Designing a nanobody against uracil phosphoribosyltransferase

The site on uracil phosphoribosyltransferase posed a problem of mixed chemistry. Exposed leucines and aromatic rings lay among arginines, acidic side chains and stretches of open backbone, so a binder had to cover greasy surface while accommodating polar groups that would otherwise be surrounded by water. The structures and binding outcomes described here were all computed, and none was tested by experiment.

Target sequence: MDITVVEHPLARHYLTILRDKDTAPESFRETTRRLCYLLLTEATARTPLAEGTVTTPLADTPGYRLAHQMVAVPVLRAGLGLLDAVLDLLPDVKVGYAGVARDEETALPQEYYYKIPDLSDSQVLILEPMLATGGSLSWAIEKVKGSGATDITAICVVAAPEGVKRINNDHPDVRIVAAGLDEGLNDHFYIVPGLGDMGDRLFGTY

Starting nanobody: DVQLVESGGGLVQPGGSLRLSCAASESIYRALMEAWYRQGPGEQRELVAVIILQRYIDYADSVKGRFTISRDNAKNMVYLLMSNLRPEDTAVYYCNRDDRKPWGQGTQVTVSS

Modelled complex:
Amino acid sequence: MDITVVEHPLARHYLTILRDKDTAPESFRETTRRLCYLLLTEATARTPLAEGTVTTPLADTPGYRLAHQMVAVPVLRAGLGLLDAVLDLLPDVKVGYAGVARDEETALPQEYYYKIPDLSDSQVLILEPMLATGGSLSWAIEKVKGSGATDITAICVVAAPEGVKRINNDHPDVRIVAAGLDEGLNDHFYIVPGLGDMGDRLFGTY
Amino acid sequence: DVQLVESGGGLVQPGGSLRLSCAASESIYRALMEAWYRQGPGEQRELVAVIILQRYIDYADSVKGRFTISRDNAKNMVYLLMSNLRPEDTAVYYCNRDDRKPWGQGTQVTVSS
Repeated sequence: MDITVVEHPLARHYLTILRDKDTAPESFRETTRRLCYLLLTEATARTPLAEGTVTTPLADTPGYRLAHQMVAVPVLRAGLGLLDAVLDLLPDVKVGYAGVARDEETALPQEYYYKIPDLSDSQVLILEPMLATGGSLSWAIEKVKGSGATDITAICVVAAPEGVKRINNDHPDVRIVAAGLDEGLNDHFYIVPGLGDMGDRLFGTY
Repeated sequence: DVQLVESGGGLVQPGGSLRLSCAASESIYRALMEAWYRQGPGEQRELVAVIILQRYIDYADSVKGRFTISRDNAKNMVYLLMSNLRPEDTAVYYCNRDDRKPWGQGTQVTVSS
């Protein structure tokens, strides 16, 4: 399996708080934001830089800026929980929005609202907190590839081996960064030990 | 449950203005995303304007500079001020918070000379 698991002591601390069933939604949101800074640090560790010169009040010196436009694509609804940290760390990031609903007649996925900019020449961060079966993430990867993306990283809080293997097979060019790789999925396709339903925990919809 | 009701639509001439309102019954927690969408005849629903984390605002390119999304925290209201309206803005407009279902009935905006 090809996945990067962030092993920083603070990431382990924050993930424990998210796993705790008694963590209230507001604390859950704040802890998710804090954990996401660590995930973003790992996800951008090899981000290309453009070299140039910057002028300090005293002298010219070599400087470095991001070489490409950064774009964040939260997989709605749970991906919104990661977006706060992305906007803070990367203030010039553009945000793509992709939502999917089940067609009531066919039970097939149907996108019904999205705003995705042209992604040719962008570095794309897909925000998918719960990589369970890999279905939602695979769908999001296809959408961003359809808009020209070639540099794609998925940022997850927890992942199941089933979902990781699916993405590695279907999209071997996509890098996965997570805070935890858990045991697997239960009979209801929840990640175990997991942290429950990320959307419900973030929004208080139990 | 939170119920969202859109209002403020109507028939206007090109170049006119309308203010759409989104009333919510309540919110126990702060929404992460508050948005206006629209759906024209035979079209897919599209995002028009969004407030993320009650501070980050973005617009569809087709409405930038003409539409303004805002909120009134005390009344728990979200608004869409539409200025310099064009015939292509004709659609049913919907508000939504945190991608909750079900969607409301929307409010019809018709721009015609």

Residues are numbered sequentially along each chain, without an antibody numbering scheme. Each round made one or more swaps in the parent sequence, the best design up to that point, within the binding loops CDR1, CDR2 and CDR3.

Round 1 changed tyrosine 29 to phenylalanine in CDR1 and leucine 53 to methionine in CDR2. The tyrosine had only grazed target Phe203, and the leucine had rested against target Asp84. Our model estimated that the pair boosted binding, and the variant became the parent sequence. Phe29 settled against the target's Pro25, Arg29, Leu202 and Phe203, while Met53 reached its Leu83 and Leu87 as well as Asp84. Wider nonpolar contact probably helped, though neither swap was tested alone.

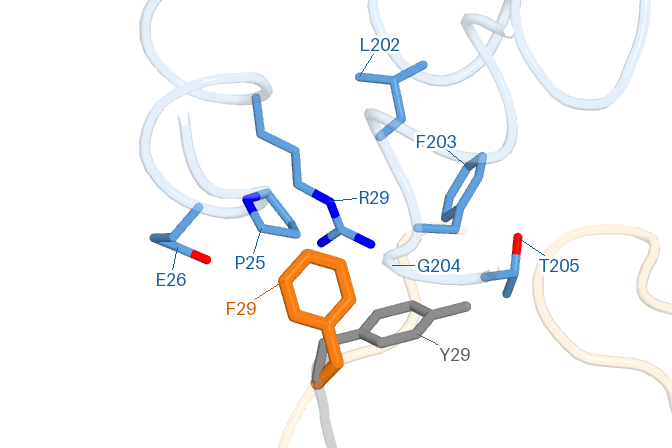
Tyrosine 29 to phenylalanine, with the old side chain in gray, the new one in orange and target residues, including Pro25, Arg29, Leu202 and Phe203, in blue. Here and below, any dashes link polar atoms that lie close in one sampled model; the text follows the consensus of the predictions, so the two can differ.

Round 2 changed lysine 101 to glutamate in CDR3, where the lysine had brushed target Ala101 and Tyr112. This binder was predicted to bind about as strongly as the parent sequence, which stayed in place. Glu101 formed a salt bridge with target Arg102, but binder Tyr37 and Asp99 lost their contacts with target Tyr112, so gains and losses may have cancelled.

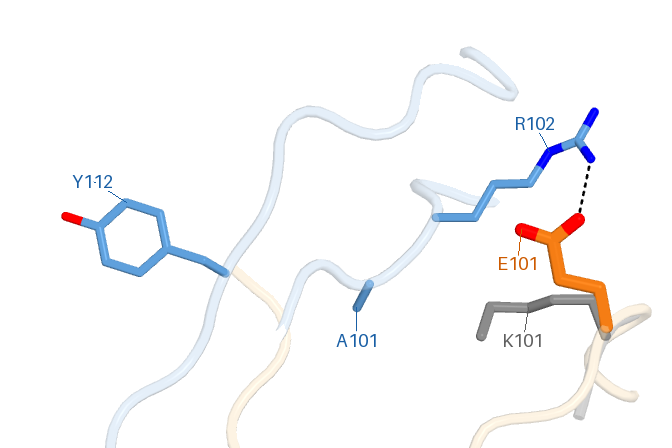
Lysine 101 to glutamate, beside target Ala101, Arg102 and Tyr112.

Round 3 changed leucine 32 to proline in CDR1 and tyrosine 56 to methionine in CDR2. The leucine had nestled among target Arg29, Leu80 and Phe203. The tyrosine had lain against target Leu87 and Val95 and hydrogen-bonded to the Val95 backbone. The computed verdict was a large loss, and the pair was discarded. The nanobody could not be placed reliably on the target. Proline can distort a loop and methionine lacks tyrosine's hydroxyl, so either swap might have been responsible.

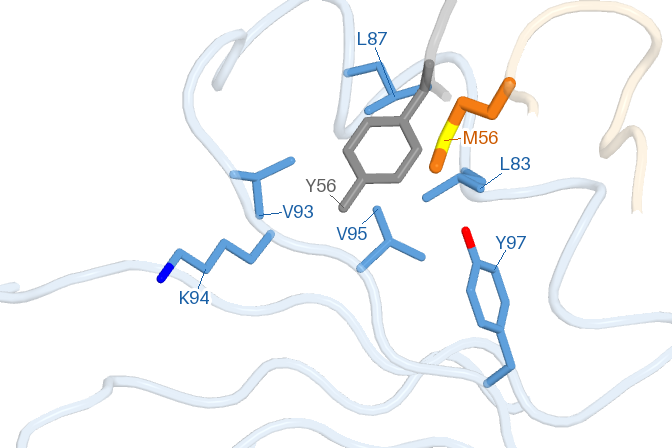
Tyrosine 56 to methionine, near target Leu83, Leu87, Val95 and Tyr97.

Round 4 changed only leucine 32 to asparagine, at the same contact with target Arg29, Leu80 and Phe203. Given this swap, the binder was expected to bind far worse, and it was set aside. Again no trustworthy arrangement of the complex emerged. Asparagine is close to leucine in size, which suggested that the trouble lay in putting a polar amide on a largely hydrophobic patch.

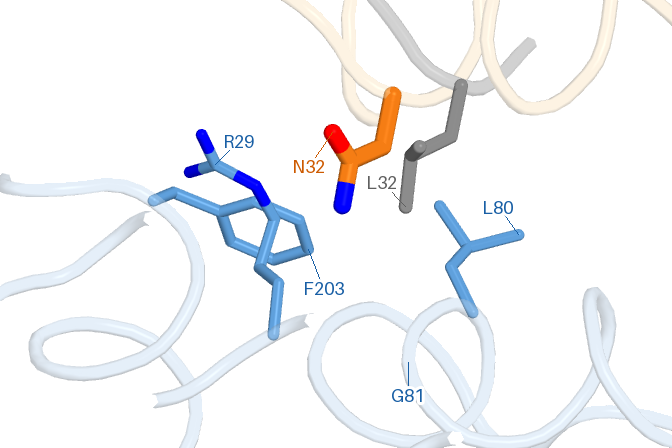
Leucine 32 to asparagine, with target Arg29, Leu80, Gly81 and Phe203.

Round 5 changed methionine 33 to aspartate in CDR1 and arginine 100 to tyrosine in CDR3. The methionine had touched target Leu76 and Leu80, while the arginine had sat near the like charge of target Arg77. The variant was dropped, with far weaker predicted binding and no dependable bound structure. Burying a carboxylate against leucines plausibly cost more than any relief of repulsion could repay, but the two effects were not separated.

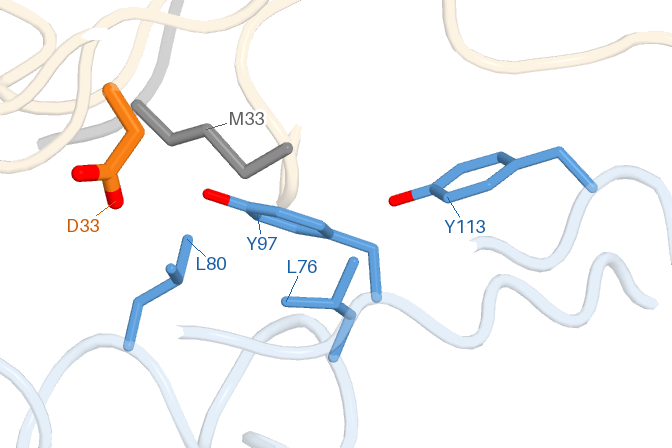
Methionine 33 to aspartate, with the variant overlaid on the earlier design's pose near target Leu76, Leu80, Tyr97 and Tyr113.

Round 6 changed valine 50 to isoleucine in CDR2, where the valine had leaned on target Tyr97. The prediction was a regression from the parent sequence, so valine stayed. Ile50 met the same ring and found no new partner. Elsewhere hydrogen bonds were gained, while binder Phe29 lost target Phe203. The extra carbon may have nudged the fit, but the contacts did not clearly explain the result.

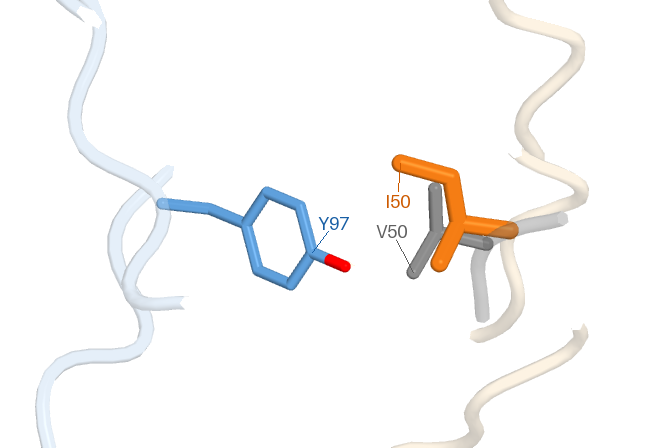
Valine 50 to isoleucine, beside target Tyr97.

Round 7 changed tyrosine 56 to phenylalanine, keeping the ring that had touched target Leu87 and Val95 while removing its hydroxyl. Our model estimated that the swap diminished binding, and it was not kept. Phe56 retained Leu87 but lost Val95, including the backbone hydrogen bond. Among other rearrangements, binder Leu47 and Val50 came away from target Tyr97. The polar link to the backbone thus appeared to help seat this part of the nanobody.

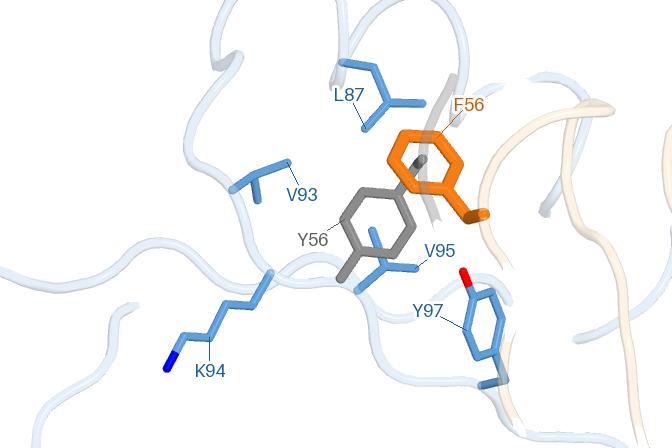
Tyrosine 56 to phenylalanine, near target Leu87, Val93, Val95 and Tyr97.

Round 8 changed tyrosine 56 to arginine, again replacing the residue that joined target Leu87 and the Val95 backbone. This binder was predicted to bind more strongly and became the parent sequence. Arg56 still lay along Leu87 and now hydrogen-bonded to the backbone of target Val93. Binder Arg55 gained a salt bridge with target Asp88, while binder Asp58 lost one with target Lys115. Arginine probably did both of tyrosine's jobs, covering the leucine with its hydrocarbon stem and donating a hydrogen bond from its tip.

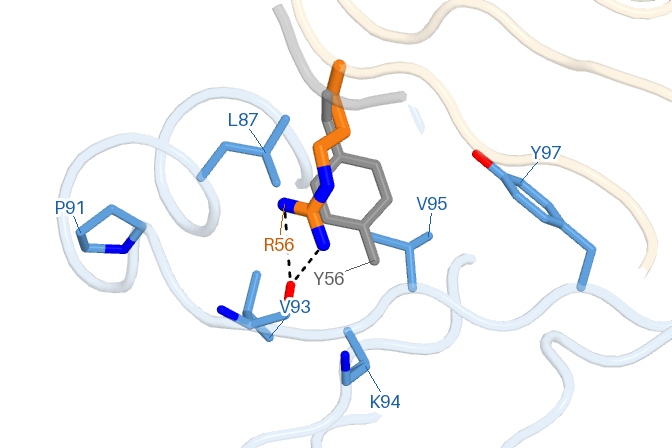
Tyrosine 56 to arginine, near target Leu87, Pro91, Val93 and Val95.

Round 9 tried lysine 101 to glutamate on this new parent sequence, in which the lysine had no lasting target contact. The computed verdict was neutral, and lysine stayed. Glu101 only skimmed target Arg102, while binder Leu47 and Tyr59 picked up target Tyr114. Position 101 seemed too peripheral for its charge to matter much.

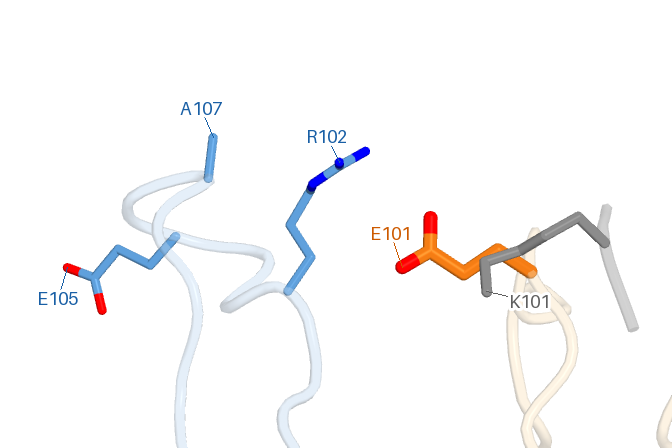
Lysine 101 to glutamate, with target Arg102, Glu105 and Ala107.

Round 10 changed leucine 32 to alanine, shortening the side chain that sat among target Arg29, Leu80 and Phe203. With this swap the binder was expected to bind worse, so leucine was retained. Ala32 made only faint contact with the same partners. Together with the asparagine result, this implied that the patch needed both nonpolar character and enough bulk to fill it.

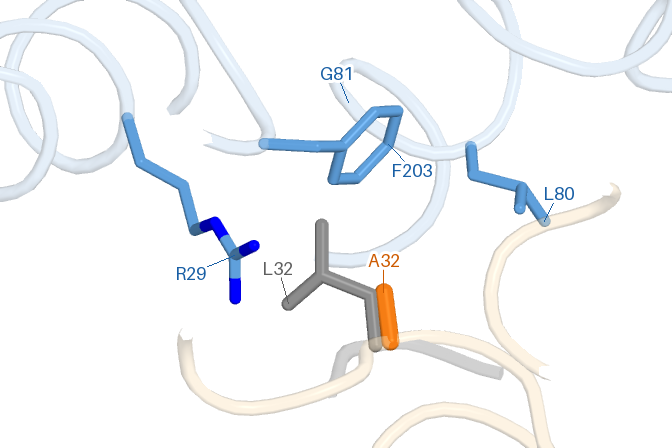
Leucine 32 to alanine, with target Arg29, Leu80, Gly81 and Phe203.

Round 11 changed arginine 55 to glutamate and arginine 56 to aspartate in CDR2. Arg55 had formed salt bridges with target Asp84 and Asp88 and a hydrogen bond to the Asp84 backbone, while Arg56 had held target Leu87 and the Val93 backbone. The variant was dropped, as its predicted binding was far worse. The nanobody shifted on the target, leaving Glu55 without a steady partner and Asp56 hydrogen-bonded to target Tyr97. Bringing two negative charges toward an acidic helix probably turned attraction into repulsion, although each swap's share was unknown.

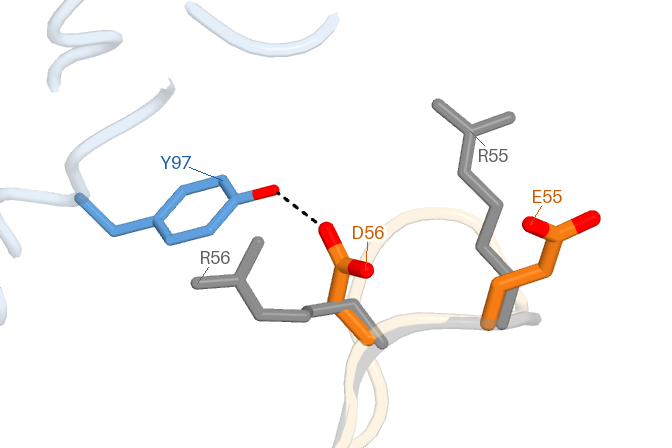
Arginine 55 to glutamate and arginine 56 to aspartate, with the old binder overlaid on the new pose near target Tyr97.

Round 12 changed isoleucine 52 to tyrosine and methionine 53 to tryptophan, also in CDR2. The isoleucine had contacted target Leu83 and Tyr97, and the methionine target Leu83 and Asp84. The prediction was a large regression from the parent sequence, and neither swap was kept. With no convincing placement of the binder, there were no new contacts to interpret. One or both bulky rings may have been too large for the space against the target helix.

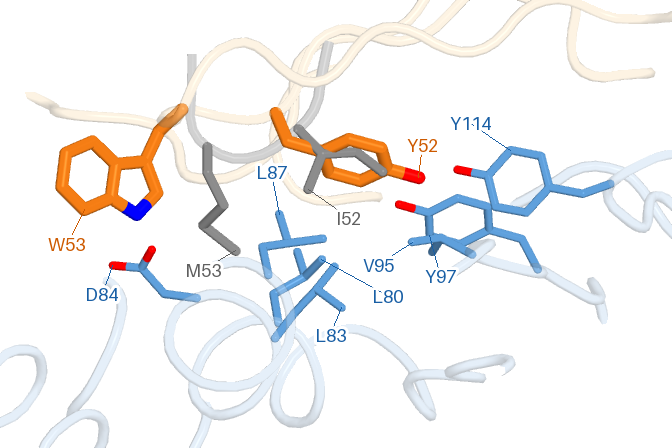
Isoleucine 52 to tyrosine and methionine 53 to tryptophan, with the variant overlaid on the earlier design's pose near target Leu80, Leu83, Asp84, Leu87 and Tyr97.

Round 13 changed arginine 30 to aspartate in CDR1. The arginine had hydrogen-bonded through its backbone to target Arg29, with the two positive charges close together. Our model estimated that the swap left binding essentially unchanged, and the parent sequence stood. Asp30 kept the backbone bond but formed no salt bridge, and binder Phe29 lost touch with target Glu26. The useful contact here apparently belonged to the main chain, which both residues supplied.

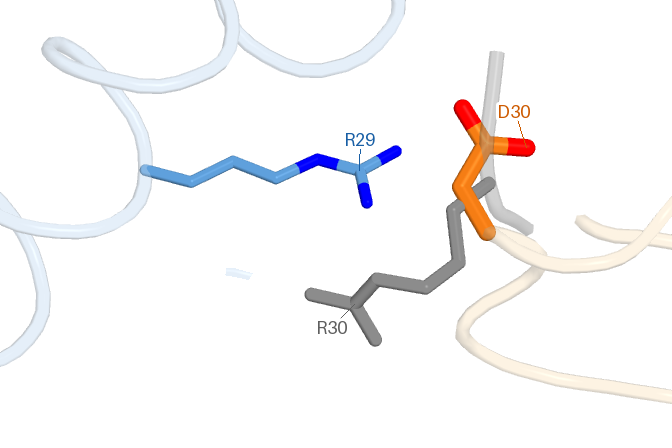
Arginine 30 to aspartate, beside target Arg29.

Round 14 changed phenylalanine 29 to tryptophan, enlarging a ring that had rested on target Pro25, Glu26, Arg29 and Phe203. This binder was predicted to bind about as strongly as the parent sequence and was not adopted. Trp29 met the same residues, so the larger ring seemed to find nothing more to grip.

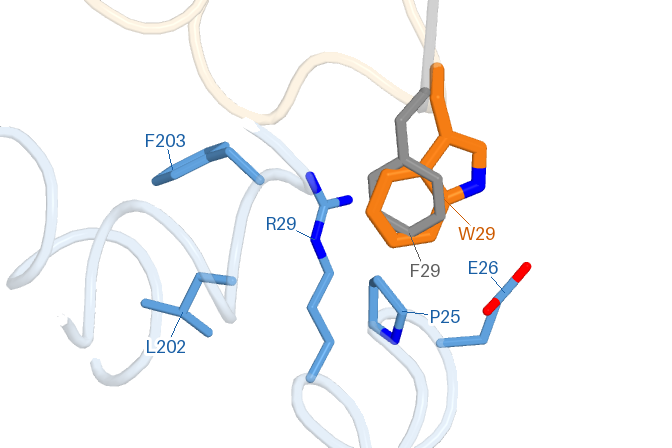
Phenylalanine 29 to tryptophan, with target Pro25, Glu26, Arg29, Leu202 and Phe203.

Round 15 changed phenylalanine 29 to serine and lysine 101 to glutamate. The ring had covered that same patch, while the lysine had no regular partner. The computed verdict was neutral, and the parent sequence was retained. Ser29 made no stable target contact, and Glu101 just reached target Arg102. Since the glutamate alone had been neutral, the ring appeared dispensable despite its many neighbors. A visible contact need not contribute much to binding.

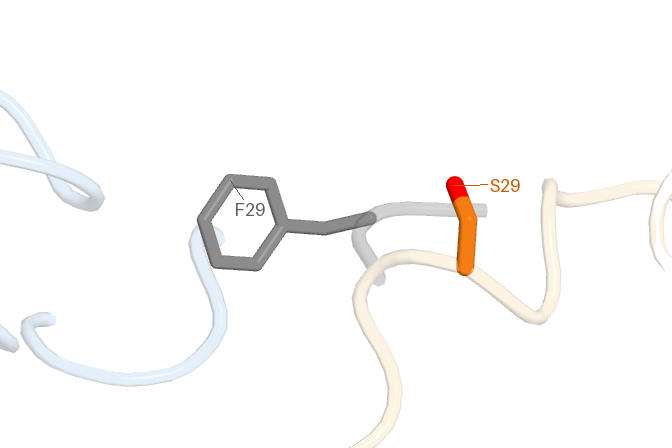
Phenylalanine 29 to serine, with the old binder overlaid on the new pose and no target residue near enough to be drawn.

Round 16 changed isoleucine 52 to leucine, at the contact with target Leu83 and Tyr97. Given this swap, the binder was expected to bind better, and it became the parent sequence. Leu52 kept both partners and added target Val95, although binder Arg55 lost its salt bridge with target Asp88. Moving the branch point one carbon outward probably improved the fit without adding volume.

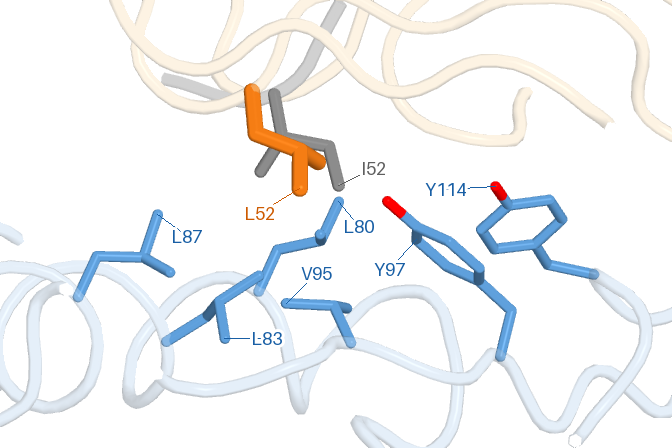
Isoleucine 52 to leucine, near target Leu83, Val95 and Tyr97.

The best design overall came from round 16 and carried tyrosine 29 to phenylalanine, isoleucine 52 to leucine, leucine 53 to methionine and tyrosine 56 to arginine. It was predicted to bind far better than the starting nanobody, and its interface was modeled with confidence.

Final sequence: DVQLVESGGGLVQPGGSLRLSCAASESIFRALMEAWYRQGPGEQRELVAVILMQRRIDYADSVKGRFTISRDNAKNMVYLLMSNLRPEDTAVYYCNRDDRKPWGQGTQVTVSS

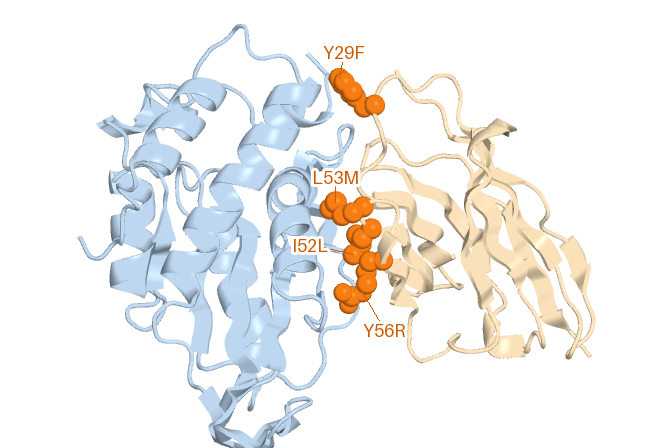
The whole final complex, with the target in pale blue, the binder in pale orange and the side chains that differ from the start as orange spheres.

For this target, the predictions favored a core of medium-sized nonpolar side chains. Binder Leu32 covered target Leu80 and Phe203, Leu52 fitted among target Leu83, Val95 and Tyr97, and valine was preferred to isoleucine at position 50. Binder Met33 and Met53 extended this surface over the target's leucines, although neither was varied alone. Beside the core, the predictions favored a long side chain at position 56 that could cover target Leu87 and donate a hydrogen bond to the target backbone, with arginine the best of those tried and binder Arg55 paired with target Asp84 next to it. Binder positions 29, 30 and 101 tolerated very different residues.

The predictions argued against a small or polar residue at position 32 and against losing the hydrogen bond at 56. On the evidence of paired swaps, they also disfavored acids at 55 and 56, large rings at 52 and 53 and, less certainly, an acid at 33.